The target is a bacterial PTS EIIA type-2 domain-containing protein.

Target sequence: MLLREFFAEDAIALDLTSQTKDDLLKELISLLKLDEKSEAMLYKMLKRRENLGSTGIGRGIAIPHCRSLVVNRLRVAFGRKTAGIDYKAIDDKPVQFFFLIVAPPLEVSNQYLPVLGKIAQFAKEEDVPKRLLEITTPQEFLKLIEEKGV

Starting minibinder sequence: SVEEEARELLKEARRILKALKGKSKKVLKKAFKKAEKVAKKAVKEAQKVLVEAIKKKTKKSYLKLKRAANREFVAVMLVLEIEDMIEQQ

Structure prediction before any mutation:
Amino acid sequence: MLLREFFAEDAIALDLTSQTKDDLLKELISLLKLDEKSEAMLYKMLKRRENLGSTGIGRGIAIPHCRSLVVNRLRVAFGRKTAGIDYKAIDDKPVQFFFLIVAPPLEVSNQYLPVLGKIAQFAKEEDVPKRLLEITTPQEFLKLIEEKGV
Amino acid sequence: SVEEEARELLKEARRILKALKGKSKKVLKKAFKKAEKVAKKAVKEAQKVLVEAIKKKTKKSYLKLKRAANREFVAVMLVLEIEDMIEQQ
């Protein structure tokens, strides 16, 4: 299983524009191209999940995630906000890189946990935050994912 | 098994939600605070186990992550459902 296979090119945004944590969650959700009702429900779930403990894991990286019936299969998205945003990350620093993961509650394929693990493994690579600032296209993002062997 | 544990966790959460249906806002808020405390612990533990699993990369550490992630999922779900009950009043 290759991590790049879960990222559609049109679910990779290198120029997020939101100025607040709440608006950024909505912007990330929009990359999944769900209907308006599904987006509103997913936002509510992600917001409540973030309230229980930030998914900002340090080094400018957050992995917003939840399980929801609004999706029928594992969905992922990546977003970059170069300027950074206050996300209450565990290291108290701004977050610039967002990996959104949404899965059905009882995922039959059991892909949710392996994908989460691969994203975290990728995100912990020493040079990844710097490399993520340097990419300019979704294809370059995917090549970086492949280069790190996840 | 990990799957059986997850099903038992969901079953217990559904039992709790059924028992709370129709209860006063005061009762629901008390249940919410209790569920929130459990969920915060589960979130913290899942983050810890995730870091450990990435580092060790063994089948055993991955199974531990699956269990912790399932506990997180169910605990968070319970918090969200109780909050919805409160808001519907």

All structures and binding outcomes here are computed, and none has been measured in an experiment.

## Design 1: positions 66 and 72

Lys66→Arg with Glu72→Asn leaves the binder's predicted hold on the target far looser than that of the starting sequence, which remains the working design. On binder helix 3, Lys66 rests against target Leu113, while Glu72 forms a salt bridge with target Arg49 and a hydrogen bond to His65. The variant has no reliable modeled placement. Shorter, uncharged asparagine cannot keep that salt bridge, a plausible cost, though either swap could be responsible.

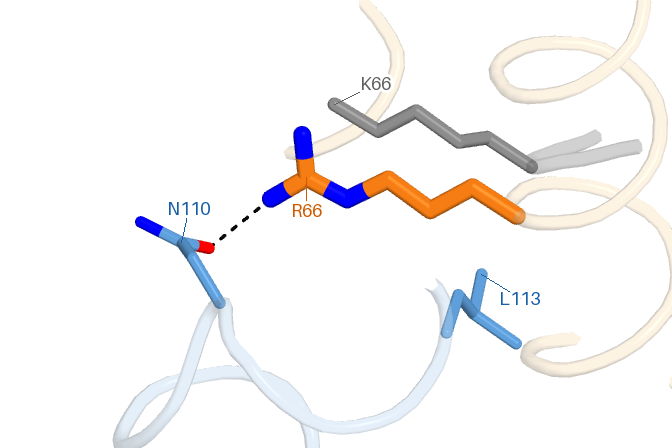
Lys66→Arg near target Asn110 and Leu113, with the old side chain gray, the new one orange and target residues blue. Throughout, dashed lines are the polar contacts of just the one model drawn; the description keeps to bonds found in a majority of the models.

## Design 2: positions 50 and 84

It would seem that Leu50→Trp with Asp84→Gln leaves predicted affinity much lower. Before the swaps, Leu50 on binder helix 2 lies against target Ala120, and Asp84 on helix 3 pairs with target Lys44. The new contacts are uncertain, so crowding by tryptophan and loss of the charge pair are both possible causes.

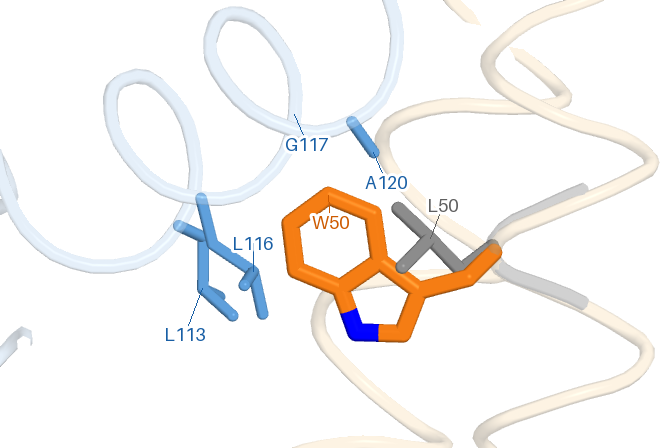
Leu50→Trp overlaid on the earlier pose, with target Leu113, Leu116, Gly117 and Ala120.

## Design 3: position 76

With Val76→Lys, the binder likely ranks far below the working design in predicted binding. Valine on binder helix 3 nestles against target Arg49 and Leu52. No dependable complex emerges with lysine, whose positive charge presumably sits poorly between an arginine and a nonpolar leucine.

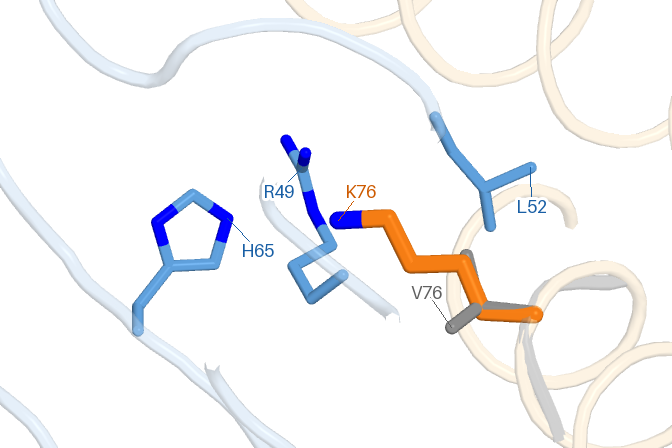
Val76→Lys overlaid on the earlier pose, with target Arg49, Leu52 and His65.

## Design 4: positions 43 and 87

With Val43→Asp and Glu87→Gln in place, the binder is predicted to underperform the working design by a wide margin. Val43 on binder helix 2 leans on target Arg49, and Glu87 on helix 3 bridges to target Lys44. The variant cannot be placed with confidence. Aspartate might attract arginine, but burying its charge could cost more, and glutamine also gives up a salt bridge.

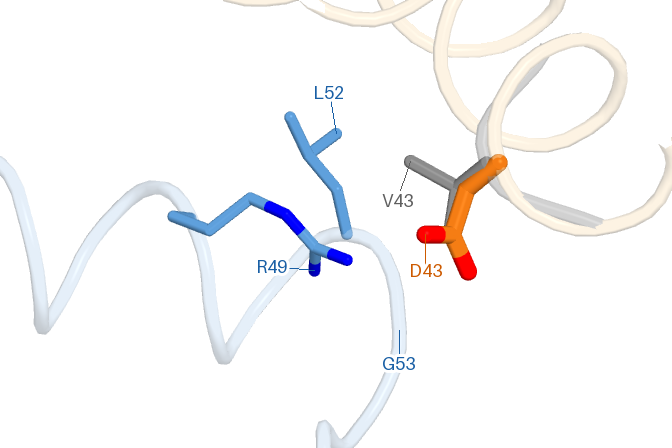
Val43→Asp overlaid on the earlier pose, with target Arg49, Leu52 and Gly53.

## Design 5: positions 39 and 72

The variant with Ala39→Thr and Glu72→Gln is expected to bind far less tightly than the working design. Ala39 on binder helix 2 originally touches target Leu52, and the new binding arrangement is unresolved. Glutamine keeps glutamate's length but lacks its charge for target Arg49. This again suggests that the charge matters, although neither swap at 72 comes alone.

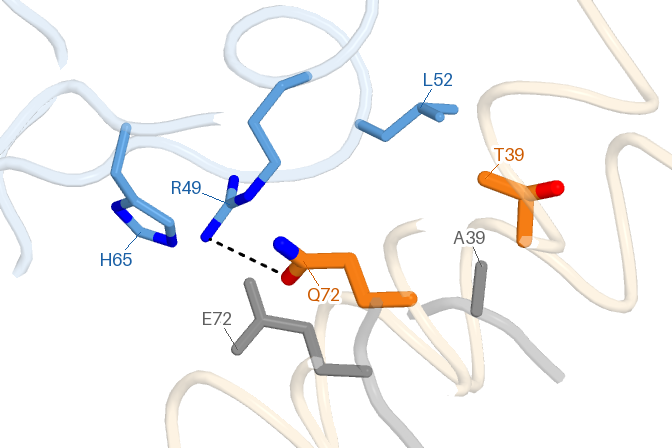
Glu72→Gln and Ala39→Thr with target Arg49, Leu52 and His65.

## Design 6: position 73

Phe73→Ser leaves the binder's modeled hold far tighter, and this variant becomes the working design. The phenylalanine on binder helix 3 lies against target Arg67 and Pro105, whereas serine hydrogen-bonds to Arg67. Binder Leu10 and Arg14 now reach target Glu107, the latter through a salt bridge, and binder Asn70 meets target Leu106. Binder Gln47 loses its hydrogen bond to the target's Ser54 backbone. Removing the ring may let the neighboring surfaces settle together.

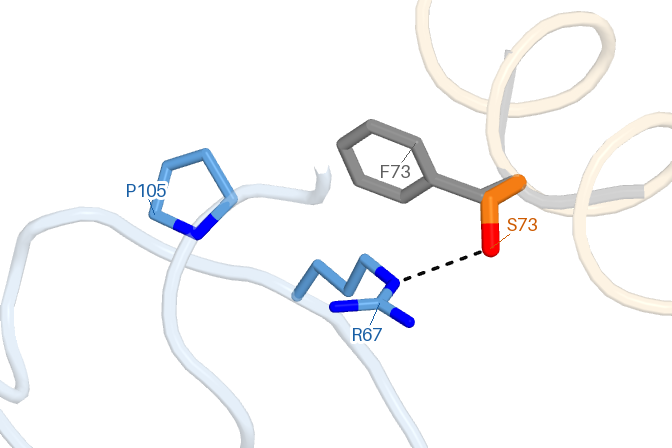
Phe73→Ser with target Arg67 and Pro105.

## Design 7: position 73

Ser73→Trp would seem to leave computed affinity much lower, so serine stays. Tryptophan replaces the hydrogen bond with packing against target Arg67 and Pro105, much like the original phenylalanine. The binder shifts, and its Leu10 and Arg14 lose target Glu107. Both aromatic residues thus fare poorly, supporting the idea that bulk here obstructs a better fit.

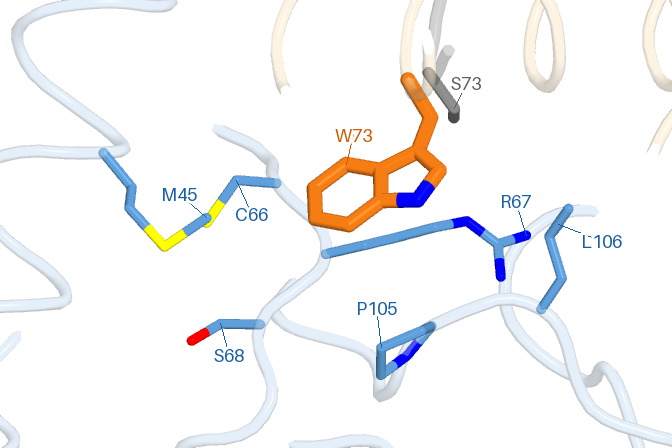
Ser73→Trp with target residues including Arg67, Pro105 and Leu106.

## Design 8: positions 47 and 70

With Gln47→His and Asn70→Met, the binder likely ranks below the working design in predicted affinity. On binder helix 2, histidine keeps Gln47's contact with target Ile57 and adds Ile90, but loses the hydrogen bond to the Gly56 backbone. On helix 3, methionine only grazes target Leu106, where asparagine sits closely. Either loss could outweigh the added contacts.

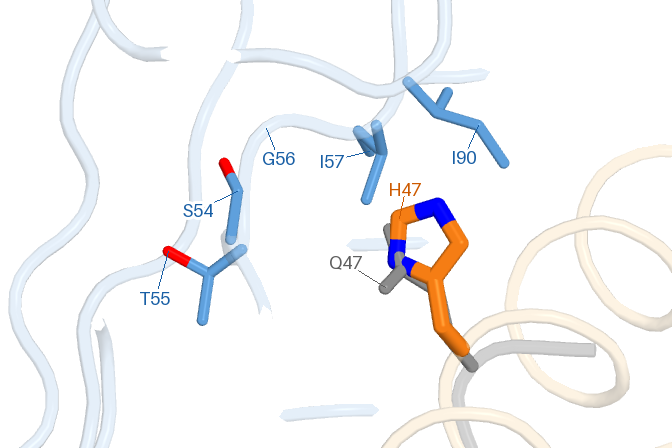
Gln47→His with target Ser54, Gly56, Ile57 and Ile90.

## Design 9: position 50

With Leu50→Tyr in place, the binder is predicted to fall far short of the working design. Leucine fits against target Leu116 and Ala120, while tyrosine exchanges Leu116 for Ile57. Binder Gln47 gains contacts, but Ala69, Asn70 and Asp84 on helix 3 lose theirs with target Leu113, Leu106 and Lys44. A large ring here may disturb how the neighboring helix sits, which would also fit the earlier tryptophan result.

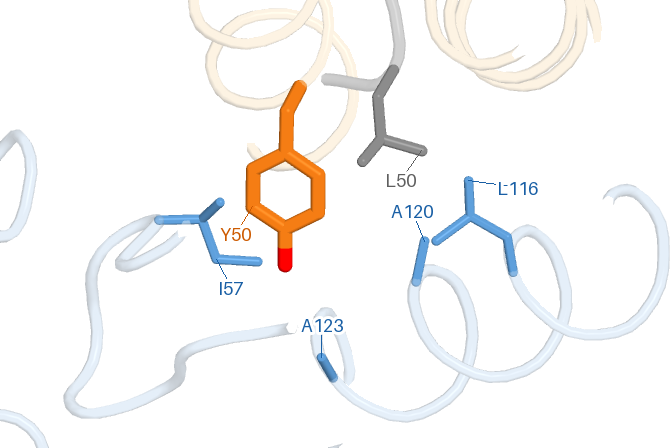
Leu50→Tyr with target Ile57, Leu116, Ala120 and Ala123.

## Design 10: positions 43 and 83

The variant with Val43→Lys and Glu83→Arg is expected to bind much less tightly than the working design. Binder Val43 fits against target Arg49, Leu52 and Gly53, and Glu83 on binder helix 3 forms a salt bridge with target Arg48. Both swaps put positive charge where the binder faces arginines. Repulsion is plausible, but there is no trustworthy structure of the variant complex to check.

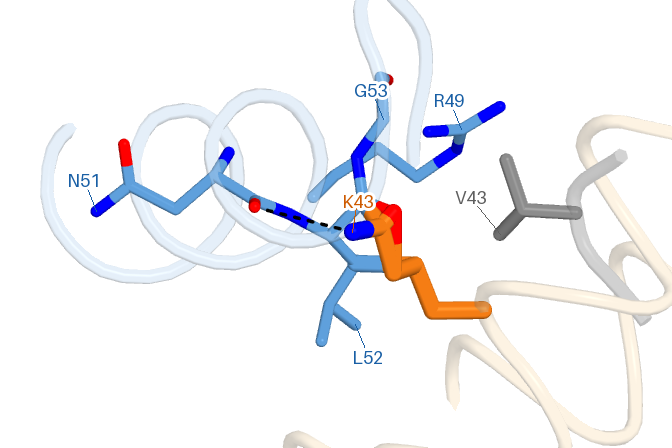
Val43→Lys with target Arg49, Asn51, Leu52 and Gly53.

## Design 11: positions 76 and 77

Val76→Met with Met77→Lys leaves the predicted hold tighter, and both helix 3 swaps enter the working design. Met76 keeps valine's contact with target Leu52 and extends to Arg48 and Arg49. Binder position 77, previously without a steady partner, now forms a salt bridge with target Glu107. Binder Phe32 and Glu36 also engage target Arg48, while some other contacts lapse. Broader packing, the new charge pairs or both may explain the gain.

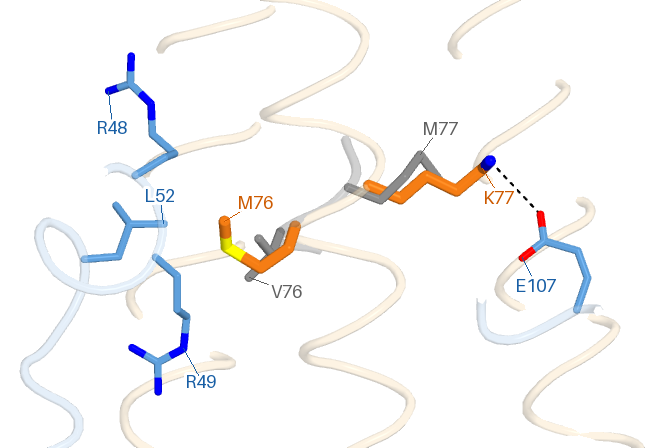
Val76→Met and Met77→Lys with target Arg48, Arg49, Leu52 and Glu107.

## Design 12: positions 57 and 80

It would seem that Lys57→Gly with Leu80→Tyr leaves predicted affinity higher, and both swaps carry forward. Position 57, in a binder loop, only skims the target before and after. On helix 3, tyrosine retains leucine's packing against target Met45 and Arg48 and adds a hydrogen bond to the Met45 backbone. Binder Ile54, Tyr62 and Leu65 gain contacts, while its Arg14 loses the bridge to target Glu107. The hydrogen bond may help, but so may a more flexible loop.

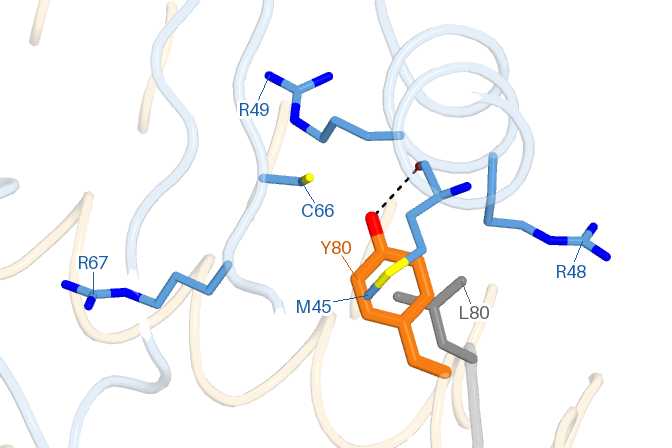
Leu80→Tyr with target residues including Met45, Arg48 and Arg49.

## Design 13: position 76

With Met76→Arg, the binder likely ranks far below the working design in modeled binding. Arginine still lies against target Arg49 and Leu52 and even adds hydrogen bonds to His65, but it brings a positive charge close to Arg49. Binder Glu36 also loses its bridge to target Arg48. As with lysine here, the charge probably costs more than a long side chain can recover.

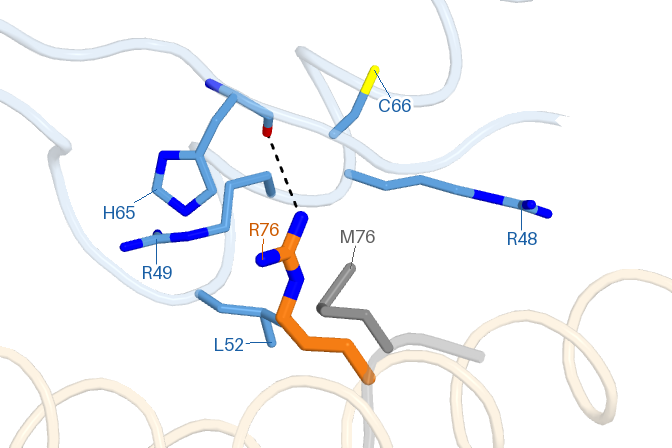
Met76→Arg with target Arg48, Arg49, Leu52 and His65.

## Design 14: positions 36 and 80

With Glu36→Arg and Tyr80→Phe in place, the binder is predicted to roughly match the working design, and neither swap is kept. Arg36 on binder helix 2 gives up the bridge to target Arg48 and merely brushes Asn51 and Leu52. Binder Phe80 loses the backbone hydrogen bond but contacts target Met45, Arg48 and now Leu52. Neither polar interaction appears essential, though new packing may mask their loss.

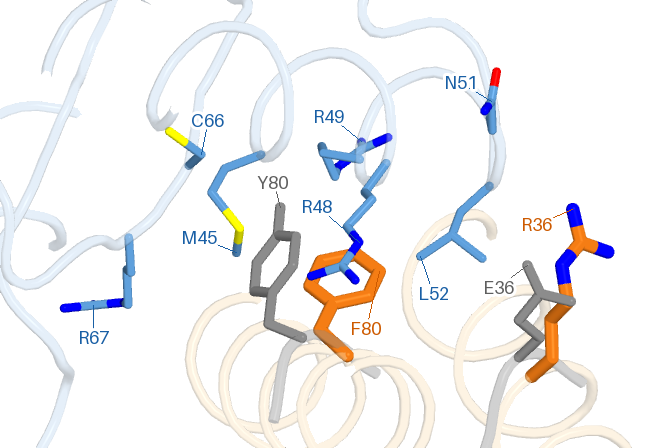
Tyr80→Phe and Glu36→Arg with target Met45, Arg48, Asn51 and Leu52.

## Design 15: position 83

The Glu83→Arg variant is expected to bind about as well as the working design, which stays unchanged. The salt bridge to target Arg48 becomes a contact between like charges, and binder Glu87 loses its bridge to target Lys44. These contacts do not explain the tolerance. The result does point to Val43→Lys as the likelier problem in design 10, although the surrounding sequence differs.

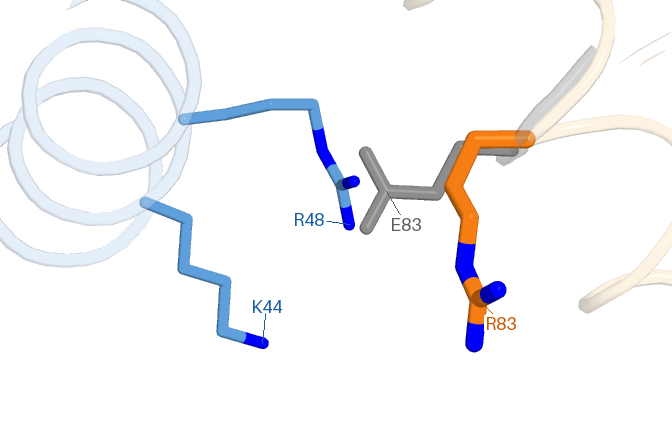
Glu83→Arg with target Lys44 and Arg48.

## Design 16: position 32

Phe32→His leaves the predicted hold about as it was, and phenylalanine stays. This residue on binder helix 2 trades packing against target Arg48 for a hydrogen bond to it, while binder Val79 loses touch with that arginine. The exchanges appear to balance.

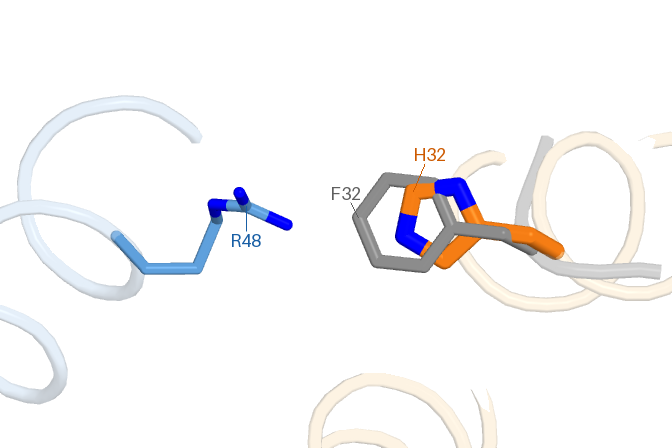
Phe32→His with target Arg48.

## Design 17: position 39

Ala39→Ser would seem to leave computed affinity about where it was, so the swap is not adopted. Both small side chains make only glancing contact with target Leu52, which probably gives the added hydroxyl little to change.

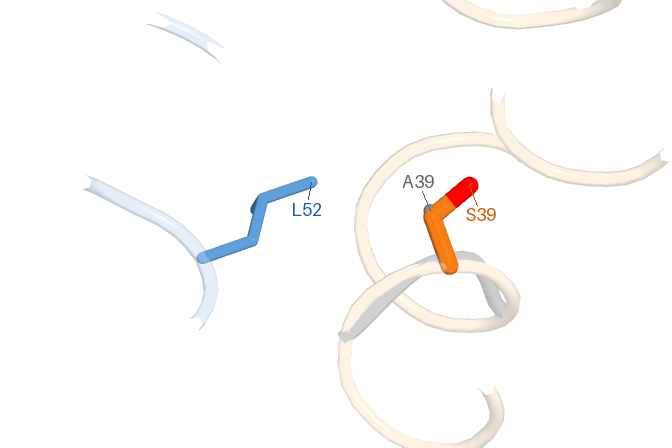
Ala39→Ser with target Leu52.

## What the predictions favor

Design 12 is the best overall and is predicted to bind far better than the start. It carries Lys57→Gly, Phe73→Ser, Val76→Met, Met77→Lys and Leu80→Tyr.

Final sequence: SVEEEARELLKEARRILKALKGKSKKVLKKAFKKAEKVAKKAVKEAQKVLVEAIKKGTKKSYLKLKRAANRESVAMKLVYEIEDMIEQQ

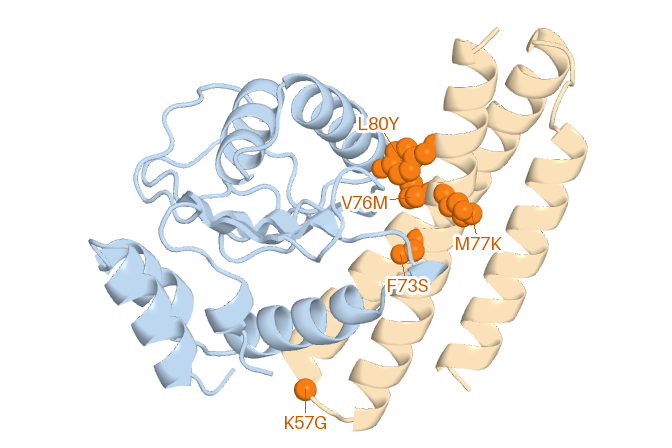
The final complex, with the target pale blue, the binder pale orange and side chains that differ from the start as orange spheres.

Binder helices 2 and 3 carry most of the interface. Against target Arg49 and Leu52, the predictions favor nonpolar side chains, Val43 and Met76, with acidic Glu72 pairing with the arginine. They favor small, polar serine at 73 beside target Arg67, the only gain traced to a single swap, and leucine at 50 against target Leu116.

Support is less direct for binder Gln47 bonding to the target backbone, Asn70 against target Leu106, Lys77 opposite target Glu107, glycine at 57 and an aromatic ring at 80, because each changes only alongside another residue. Binder positions 32, 39 and 83 tolerate the single swaps tried, and 36 may also have latitude.

The predictions argue most strongly against large aromatic rings at binder positions 50 and 73 and positive charge at 76. On the weaker evidence of paired swaps, they also favor keeping position 43 uncharged and preserving the negative charge at 72.